The target is a domain of unknown function, the DUF1492 domain-containing protein from Coriobacteriia; the sequence used here may be only part of the full protein. Its binding site is almost entirely helical, mixing aromatic and aliphatic side chains with many acidic ones and several basic ones.

Target sequence: MNEKQRKARAYLRSYRVIVAQAEKCLEDYERAYDRAHKVTATLGECPGGGPSSDKVSEGAVEMLLHADELKVEHDRLTGLYRRRNEVIEAVAERNQLWGEVLSMVHVEGMKVSDVRRFLERDRRHIVSQSAAYQLYYRALEKAYDEAVSMGVRFSDGVADCPEE

The starting design is a 67-residue minibinder that meets this site with two helices: MSVEELKESLRRAYLATARIYIRRAEWRARAIREYGDELSPEVIEAYLEIIRDKAEKAREYIEKARR

Backbone model:
């Protein structure tokens, strides 16, 4: 597998991880908010004194930590959303089969061996496992070219989107 | 940066994924419409099953986008 193919694969592989991290970040923030809100509602009935400051402080600190994470995940997802699905669609516009293979592997999470079986059943190609891998590698190389033409920068194995 | 902004970013990501699944279904529907006479009944049935499956996948992501 060549350098373009490795870079494209790493870029496309990040999609599910970035989305999952954003989902977890949102869930963690909402849990922290609920904890802080529940404590605050209890405090709202107590004039002057309130409960232990340790529990209120813990909730507030937890929310602040997750709030910083919200910004990180938003920036990461906005970059990913802006280009990565567009790359797959651009590959599909030029070669529907190549776009299909990228979708099965990087959107659905299928292994190339599973893609081979799917393609045989779909009657698009009768493919050996070697042929399925070659098809995937060609799709990856096209994905690299499309990403570069959209302004994606591949440096240090980390892809990035141009600024707005 | 608000939680609403992250929710909107996730919504857009889910909808973009749904569109990828719709394209995959659309491709099979177009193949049947344009080349159906060249396809065996078994292939047409397989394509219809793929259309159903990919439409359902798209619906899953649309539902995620609504939450």
């Amino acid at each position: 597998m060549n350098e373009k193919q490795r870079k494209a694969r790493a870029y496309l592989r990040s999609y599910r991880v970035i989305v999952a991290q954003a989902e977890k970040c949102l869930e963690d923030y909402e849990r922290a908010y609920d904890r802080a809100h529940k404590v605050t509602a209890t405090l709202g009935e107590c004039p002057g004194g309130g409960p232990s400051s340790d529990k209120v402080s813990e909730g507030a600190v937890e929310m602040l930590l997750h709030a910083d994470e919200l910004k990180v995940e938003h920036d990461r997802l906005t970059g990913l959303y802006r280009r990565r699905n567009e790359v797959i669609e651009a590959v599909a516009e030029r070669n529907q089969l190549w776009g299909e293979v990228l979708s099965m592997v990087h959107v659905e999470g299928m292994k190339v061996s599973d893609v081979r079986r799917f393609l045989e059943r779909d009657r698009r190609h009768i493919v050996s496992q070697s042929a399925a891998y070659q098809l995937y590698y060609r799709a990856l190389e096209k994905a690299y070219d499309e990403a570069v033409s959209m302004g994606v920068r591949f440096s240090d194995g980390v892809a990035d989107c141009p600024e707005e | 940066m608000s939680v609403e902004e992250l929710k909107e970013s996730l919504r857009r990501a889910y909808l973009a994924t749904a569109r990828i699944y719709i394209r995959r279904a659309e491709w099979r529907a177009r193949a049947i419409r344009e080349y159906g006479d060249e396809l065996s009944p078994e292939v047409i049935e397989a394509y219809l099953e793929i259309i159903r499956d990919k439409a359902e996948k798209a619906r899953e992501y649309i539902e995620k986008a609504r939450r």

All structures and binding outcomes described here are computed predictions, and none comes from an experiment. Each mutant is made from, and compared with, the best design so far, called the working design. Mutations always refer to binder residues.

## Mutant 1: L10->I and R12->M

In the first helix, binder L10 rests against target A22, E23 and L77, and binder R12 lies against target Y81. With L10->I and R12->M, predicted affinity is lower.

The isoleucine keeps target A22 but trades E23 and L77 for L26, while the methionine hardly reaches Y81. Either change could loosen the fit, and neither is kept.

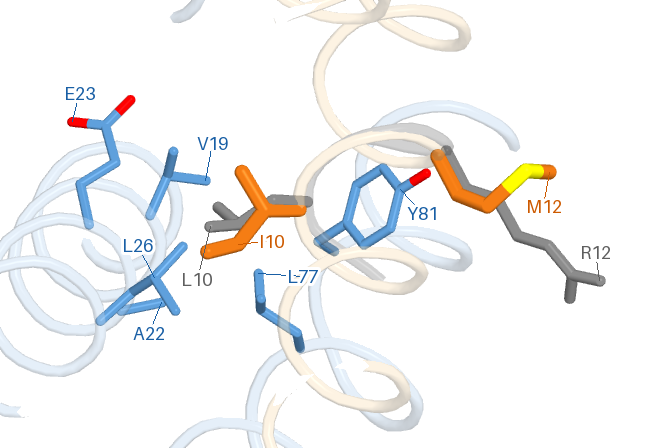
L10->I and R12->M, with old side chains in gray, new ones in orange, and target residues including A22, L26 and Y81 in blue. Throughout, dashed lines are the polar contacts of just the one model drawn; only those that persist from model to model count as bonds in the text.

## Mutant 2: L10->I and Y47->E

L10->I again replaces the leucine beside target A22, E23 and L77. Y47->E, in the second helix, removes a tyrosine that hydrogen-bonds to the backbone of target D122. Predicted affinity decreases sharply.

The isoleucine touches target A22, E23 and L26, and the glutamate puts a negative charge near D122. Exchanging a hydrogen bond for repulsion may explain the steeper drop, although Y47->E is not tested alone.

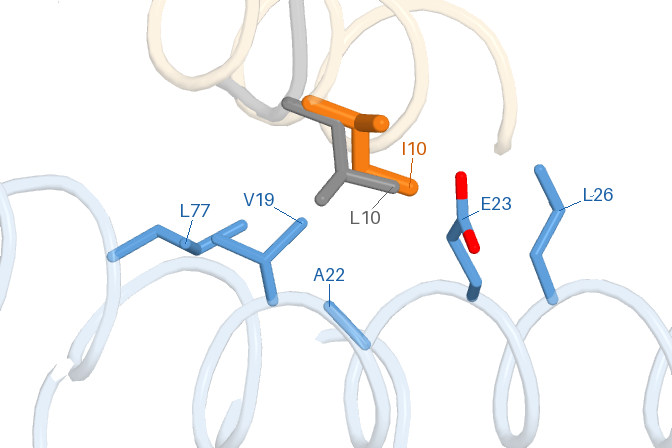
L10->I beside target A22, E23, L26 and L77.

## Mutant 3: A13->N

Binder A13, in the first helix, only grazes target Y15, L77, Y81 and N85. A13->N leaves predicted affinity about the same.

The asparagine hydrogen-bonds to target Y15 and meets L77 and Y81. A polar group must shed water to enter an interface, and that cost may cancel the gain. The starting sequence remains the working design.

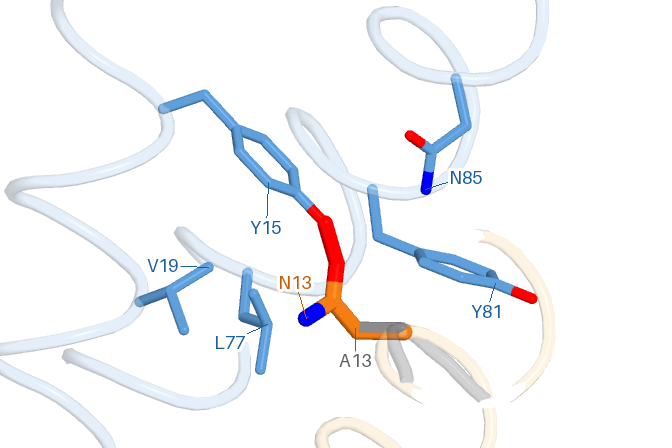
A13->N among target Y15, L77, Y81 and N85.

## Mutant 4: R24->F and D53->E

Binder R24, in the first helix, forms salt bridges with target E100 and E108, whereas binder D53, in the second, has no lasting contact. The mutant carrying R24->F and D53->E outperforms the working design in silico.

The phenylalanine settles against target A92, G99 and E100, and the longer acid at position 53 makes a salt bridge with target R121. Glycine leaves room on a helix surface, which may suit a flat ring. The credit cannot be divided between the mutations, and both are carried forward.

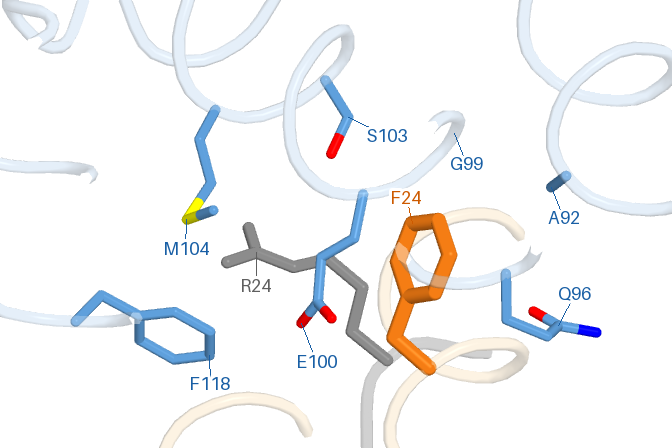
R24->F near target A92, G99, E100 and S103.

## Mutant 5: I20->N and R28->Y

Along the first helix, binder I20 sits loosely near target Y15, N85, I88, E89 and S103, and binder R28 forms salt bridges with target E100 and D122. Together, I20->N and R28->Y are expected to hurt.

The asparagine hydrogen-bonds to target N85 and the tyrosine to E100. These neutral interactions probably fail to replace a positive charge held between two acids.

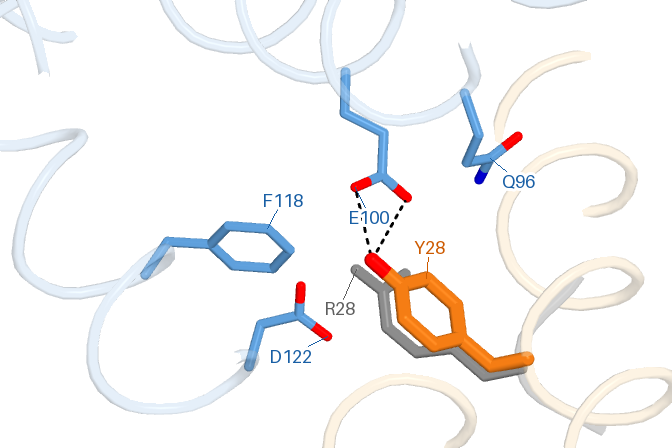
R28->Y with target Q96, E100, F118 and D122.

## Mutant 6: A13->N

In the current working design, binder A13 touches target Y81 and hydrogen-bonds to it through the backbone. With A13->N in this setting, predicted affinity is essentially unchanged.

The asparagine makes the same contacts as the alanine, so its amide seems to add little. Alanine stays.

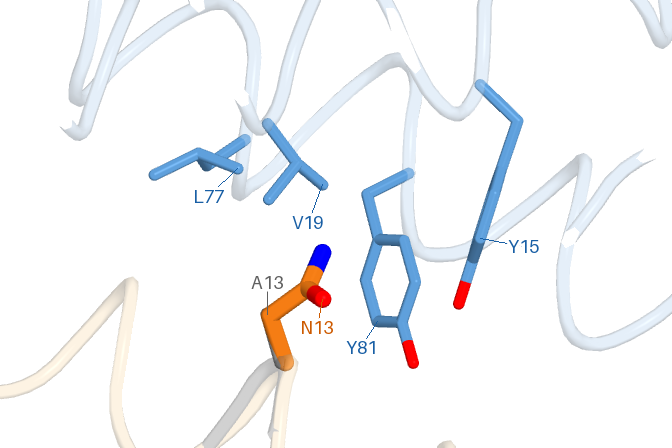
A13->N next to target Y15, V19, L77 and Y81.

## Mutant 7: S9->A and R28->E

Binder S9 hydrogen-bonds to target H74 and touches L77, while binder R28 pairs with target E100 and D122. The combination of S9->A and R28->E underperforms in silico.

The alanine retains target L77 but has no hydroxyl for H74. The glutamate contacts target F118, yet sits near the equally negative E100. Both the lost hydrogen bond and the charge reversal are plausible causes.

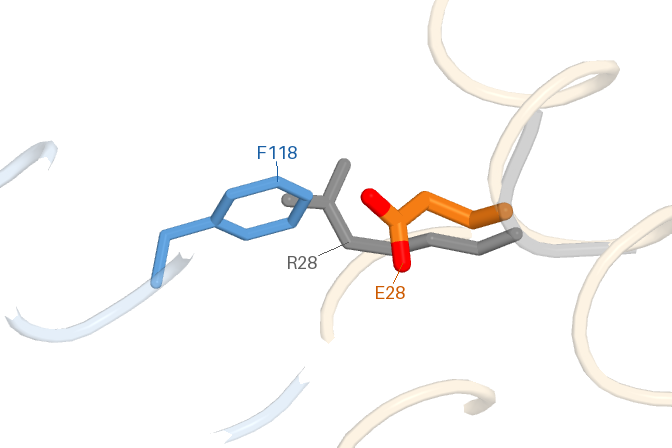
R28->E beside target F118, with the old binder overlaid on the new pose.

## Mutant 8: V3->Y and R23->K

Near the start of the first helix, binder V3 contacts target Y29. Farther along, binder R23 forms salt bridges with target E89 and E93 and touches A92. Predicted affinity decreases with V3->Y and R23->K.

The tyrosine spreads over target L26, Y29, E30 and L70 and hydrogen-bonds to E30, but binder K7 loses its salt bridge to that glutamate. The lysine holds only target E93, perhaps because its compact amine cannot span neighbouring acids as arginine's broad guanidinium can.

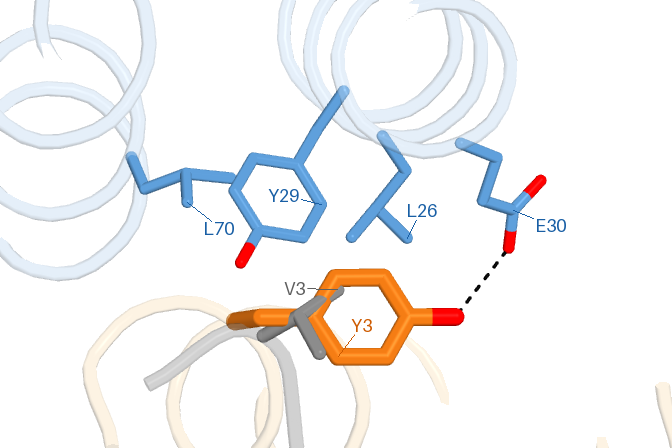
V3->Y against target L26, Y29, E30 and L70.

## Mutant 9: F24->W

F24->W enlarges the ring that lies on target A92, G99 and E100. This mutation is expected to hurt.

The tryptophan instead contacts target E100, S103, M104 and E108, and binder R23 loses its salt bridge to target E89. As the only mutation, it shows that the predictions prefer phenylalanine here, possibly because the larger ring cannot occupy the spot near target G99.

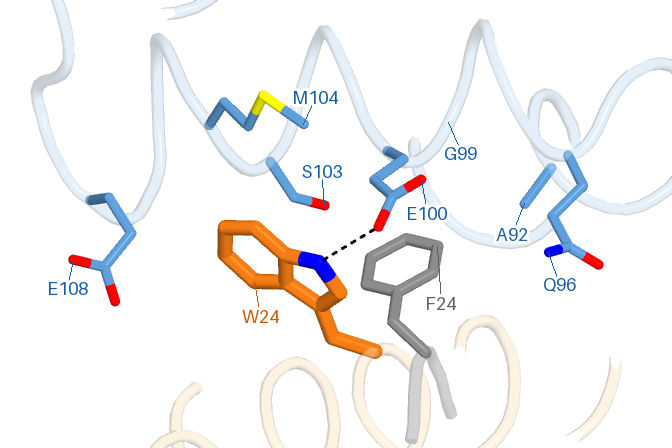
F24->W among target A92, G99, E100, S103, M104 and E108.

## Mutant 10: M1->F and F24->L

Binder M1, in the loop at the chain's start, touches target L70, K71 and H74, and binder F24 covers target A92, G99 and E100. After M1->F and F24->L, predicted affinity is lower.

The new terminal ring only brushes target K71, and the leucine shifts to S103 and E108. Binder R23 also loses its salt bridges. Leucine may be a poor substitute for a flat ring, though the loosened terminus could matter as much.

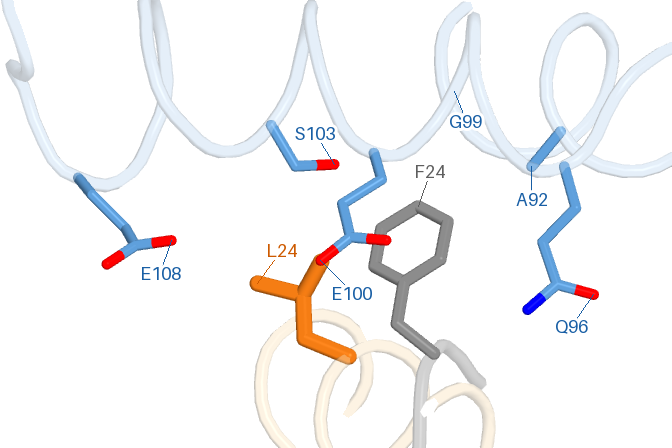
F24->L with target A92, G99, E100, S103 and E108.

## Mutant 11: A13->K and R28->Q

A13->K replaces the alanine against target Y81, and R28->Q replaces the arginine between target E100 and D122. The mutant underperforms in silico by a wide margin.

The lysine contacts target Y15 instead of Y81, and the glutamine offers only a hydrogen bond to D122. The pair may be costly because it adds a charge in largely nonpolar surroundings while removing one that had acidic partners.

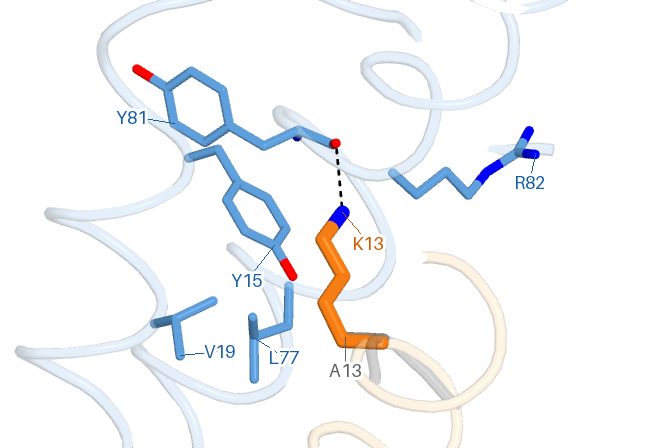
A13->K near target Y15, L77, Y81 and R82.

## Mutant 12: I20->F

Binder I20 makes only glancing contact with target Y15, N85, I88, E89 and S103. With I20->F, predicted affinity increases.

The ring fits against target N85, I88, E89 and V107. It probably fills space that isoleucine leaves open, burying more nonpolar surface. I20->F joins the working design.

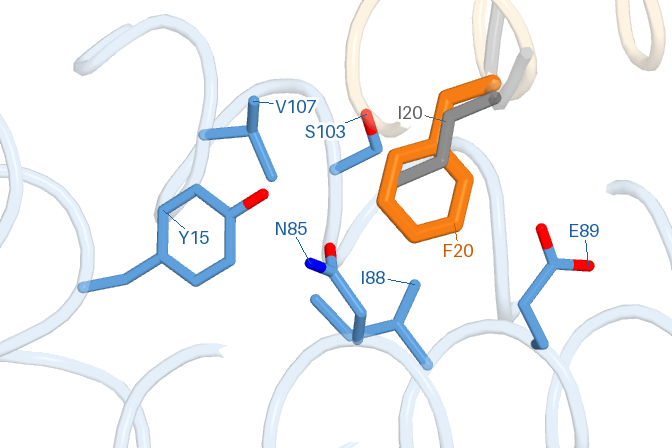
I20->F among target N85, I88, E89 and V107.

## Mutant 13: E42->Y and I50->V

In the second helix, binder E42 scarcely reaches R124 in a target loop, and binder I50 rests on target F118 and D122. Making both E42->Y and I50->V is expected to hurt.

The tyrosine gains contact with target R124, while the shorter valine keeps F118 but loses D122. Reduced packing at position 50 may outweigh a gain at the edge of the site, but the effects are not separated.

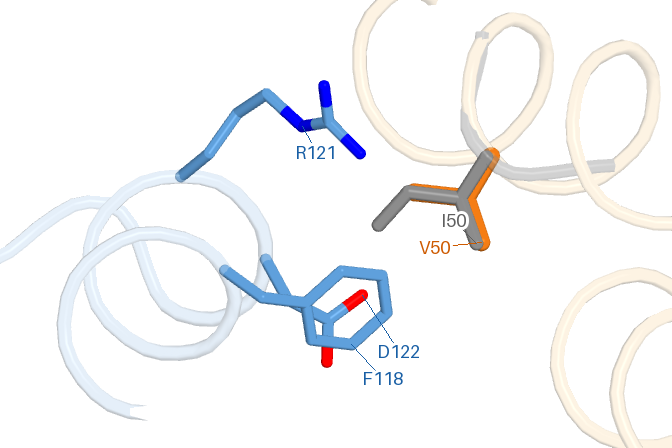
I50->V beside target F118, R121 and D122.

## Mutant 14: V3->Y and R23->K

V3->Y and R23->K now enter the design containing F20. As before, the valine touches target Y29, and the arginine engages target E89, E93 and A92. Predicted affinity is far lower.

The tyrosine again hydrogen-bonds to target E30, but the lysine now forms no salt bridge, and binder M1 loses target L70, K71 and H74. In both backgrounds, the tyrosine's added contacts appear unable to offset what the pair gives up.

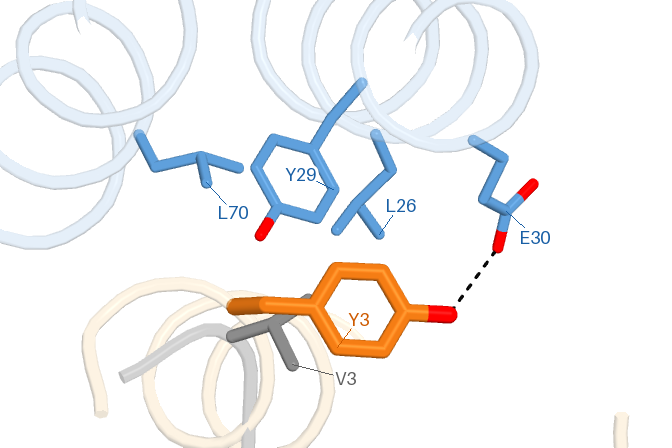
V3->Y with target L26, Y29, E30 and L70.

## Mutant 15: A13->L

Binder A13 still touches target Y81 and shares a backbone hydrogen bond with it. Predicted affinity is higher with A13->L.

The leucine nestles against target T78, Y81 and R82, although the hydrogen bond is gone. Similarly sized asparagine makes little difference in earlier backgrounds, which suggests that nonpolar bulk is what helps. A13->L is carried forward.

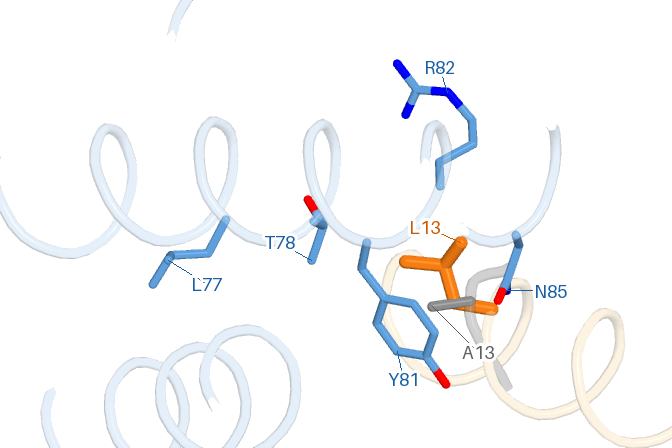
A13->L against target T78, Y81 and R82.

## Mutant 16: E53->R

E53->R reverses the charge of the glutamate paired with target R121. The mutant underperforms in silico.

The arginine touches target F118, but loses the salt bridge and approaches the positive R117. New contacts elsewhere do not compensate, suggesting that this basic patch prefers an acid. Glutamate stays.

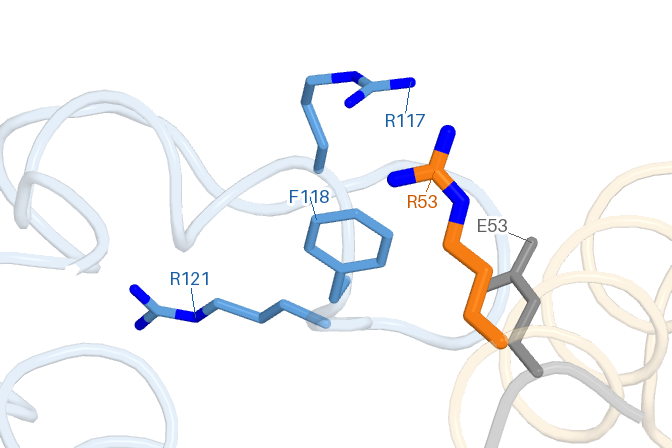
E53->R near target R117, F118 and R121.

## What the target wants

The best design combines A13->L, I20->F, R24->F and D53->E. Its predicted affinity is far higher than that of the starting design, and its interface is modelled with confidence.

Final sequence: MSVEELKESLRRLYLATARFYIRFAEWRARAIREYGDELSPEVIEAYLEIIREKAEKAREYIEKARR

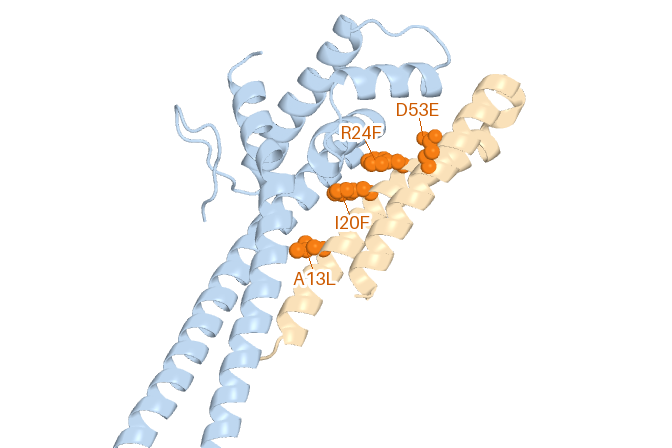
The whole final complex, with the target in pale blue, the binder in pale orange, and side chains that differ from the start as orange spheres.

The predictions favor a nonpolar stripe along the binder's first helix. Binder V3, L6 and L10 cover the region around target E23, L26, Y29 and H74. The stripe continues with leucine at 13 against target Y81, phenylalanine at 20 against target I88 and V107, and phenylalanine at 24 over target G99 and E100. Positions 13 and 20 have the clearest support, since single mutations there raise predicted affinity.

Around this stripe, the predictions favor complementary charges: binder R23 for target E89 and E93, binder R28 for target E100 and D122, and binder E53 for target R121. The second helix also supplies nonpolar contact, with I50 against target F118.

The predictions argue against tryptophan at 24 and arginine at 53. Less certainly, because these mutations come in pairs, they argue against replacing binder R23 or R28, shortening binder I50, putting lysine at 13, or placing an acid at 28 or 47 beside the target's own acids. Overall, they favor filling loose spots with nonpolar side chains of fitting size while keeping the surrounding charges paired.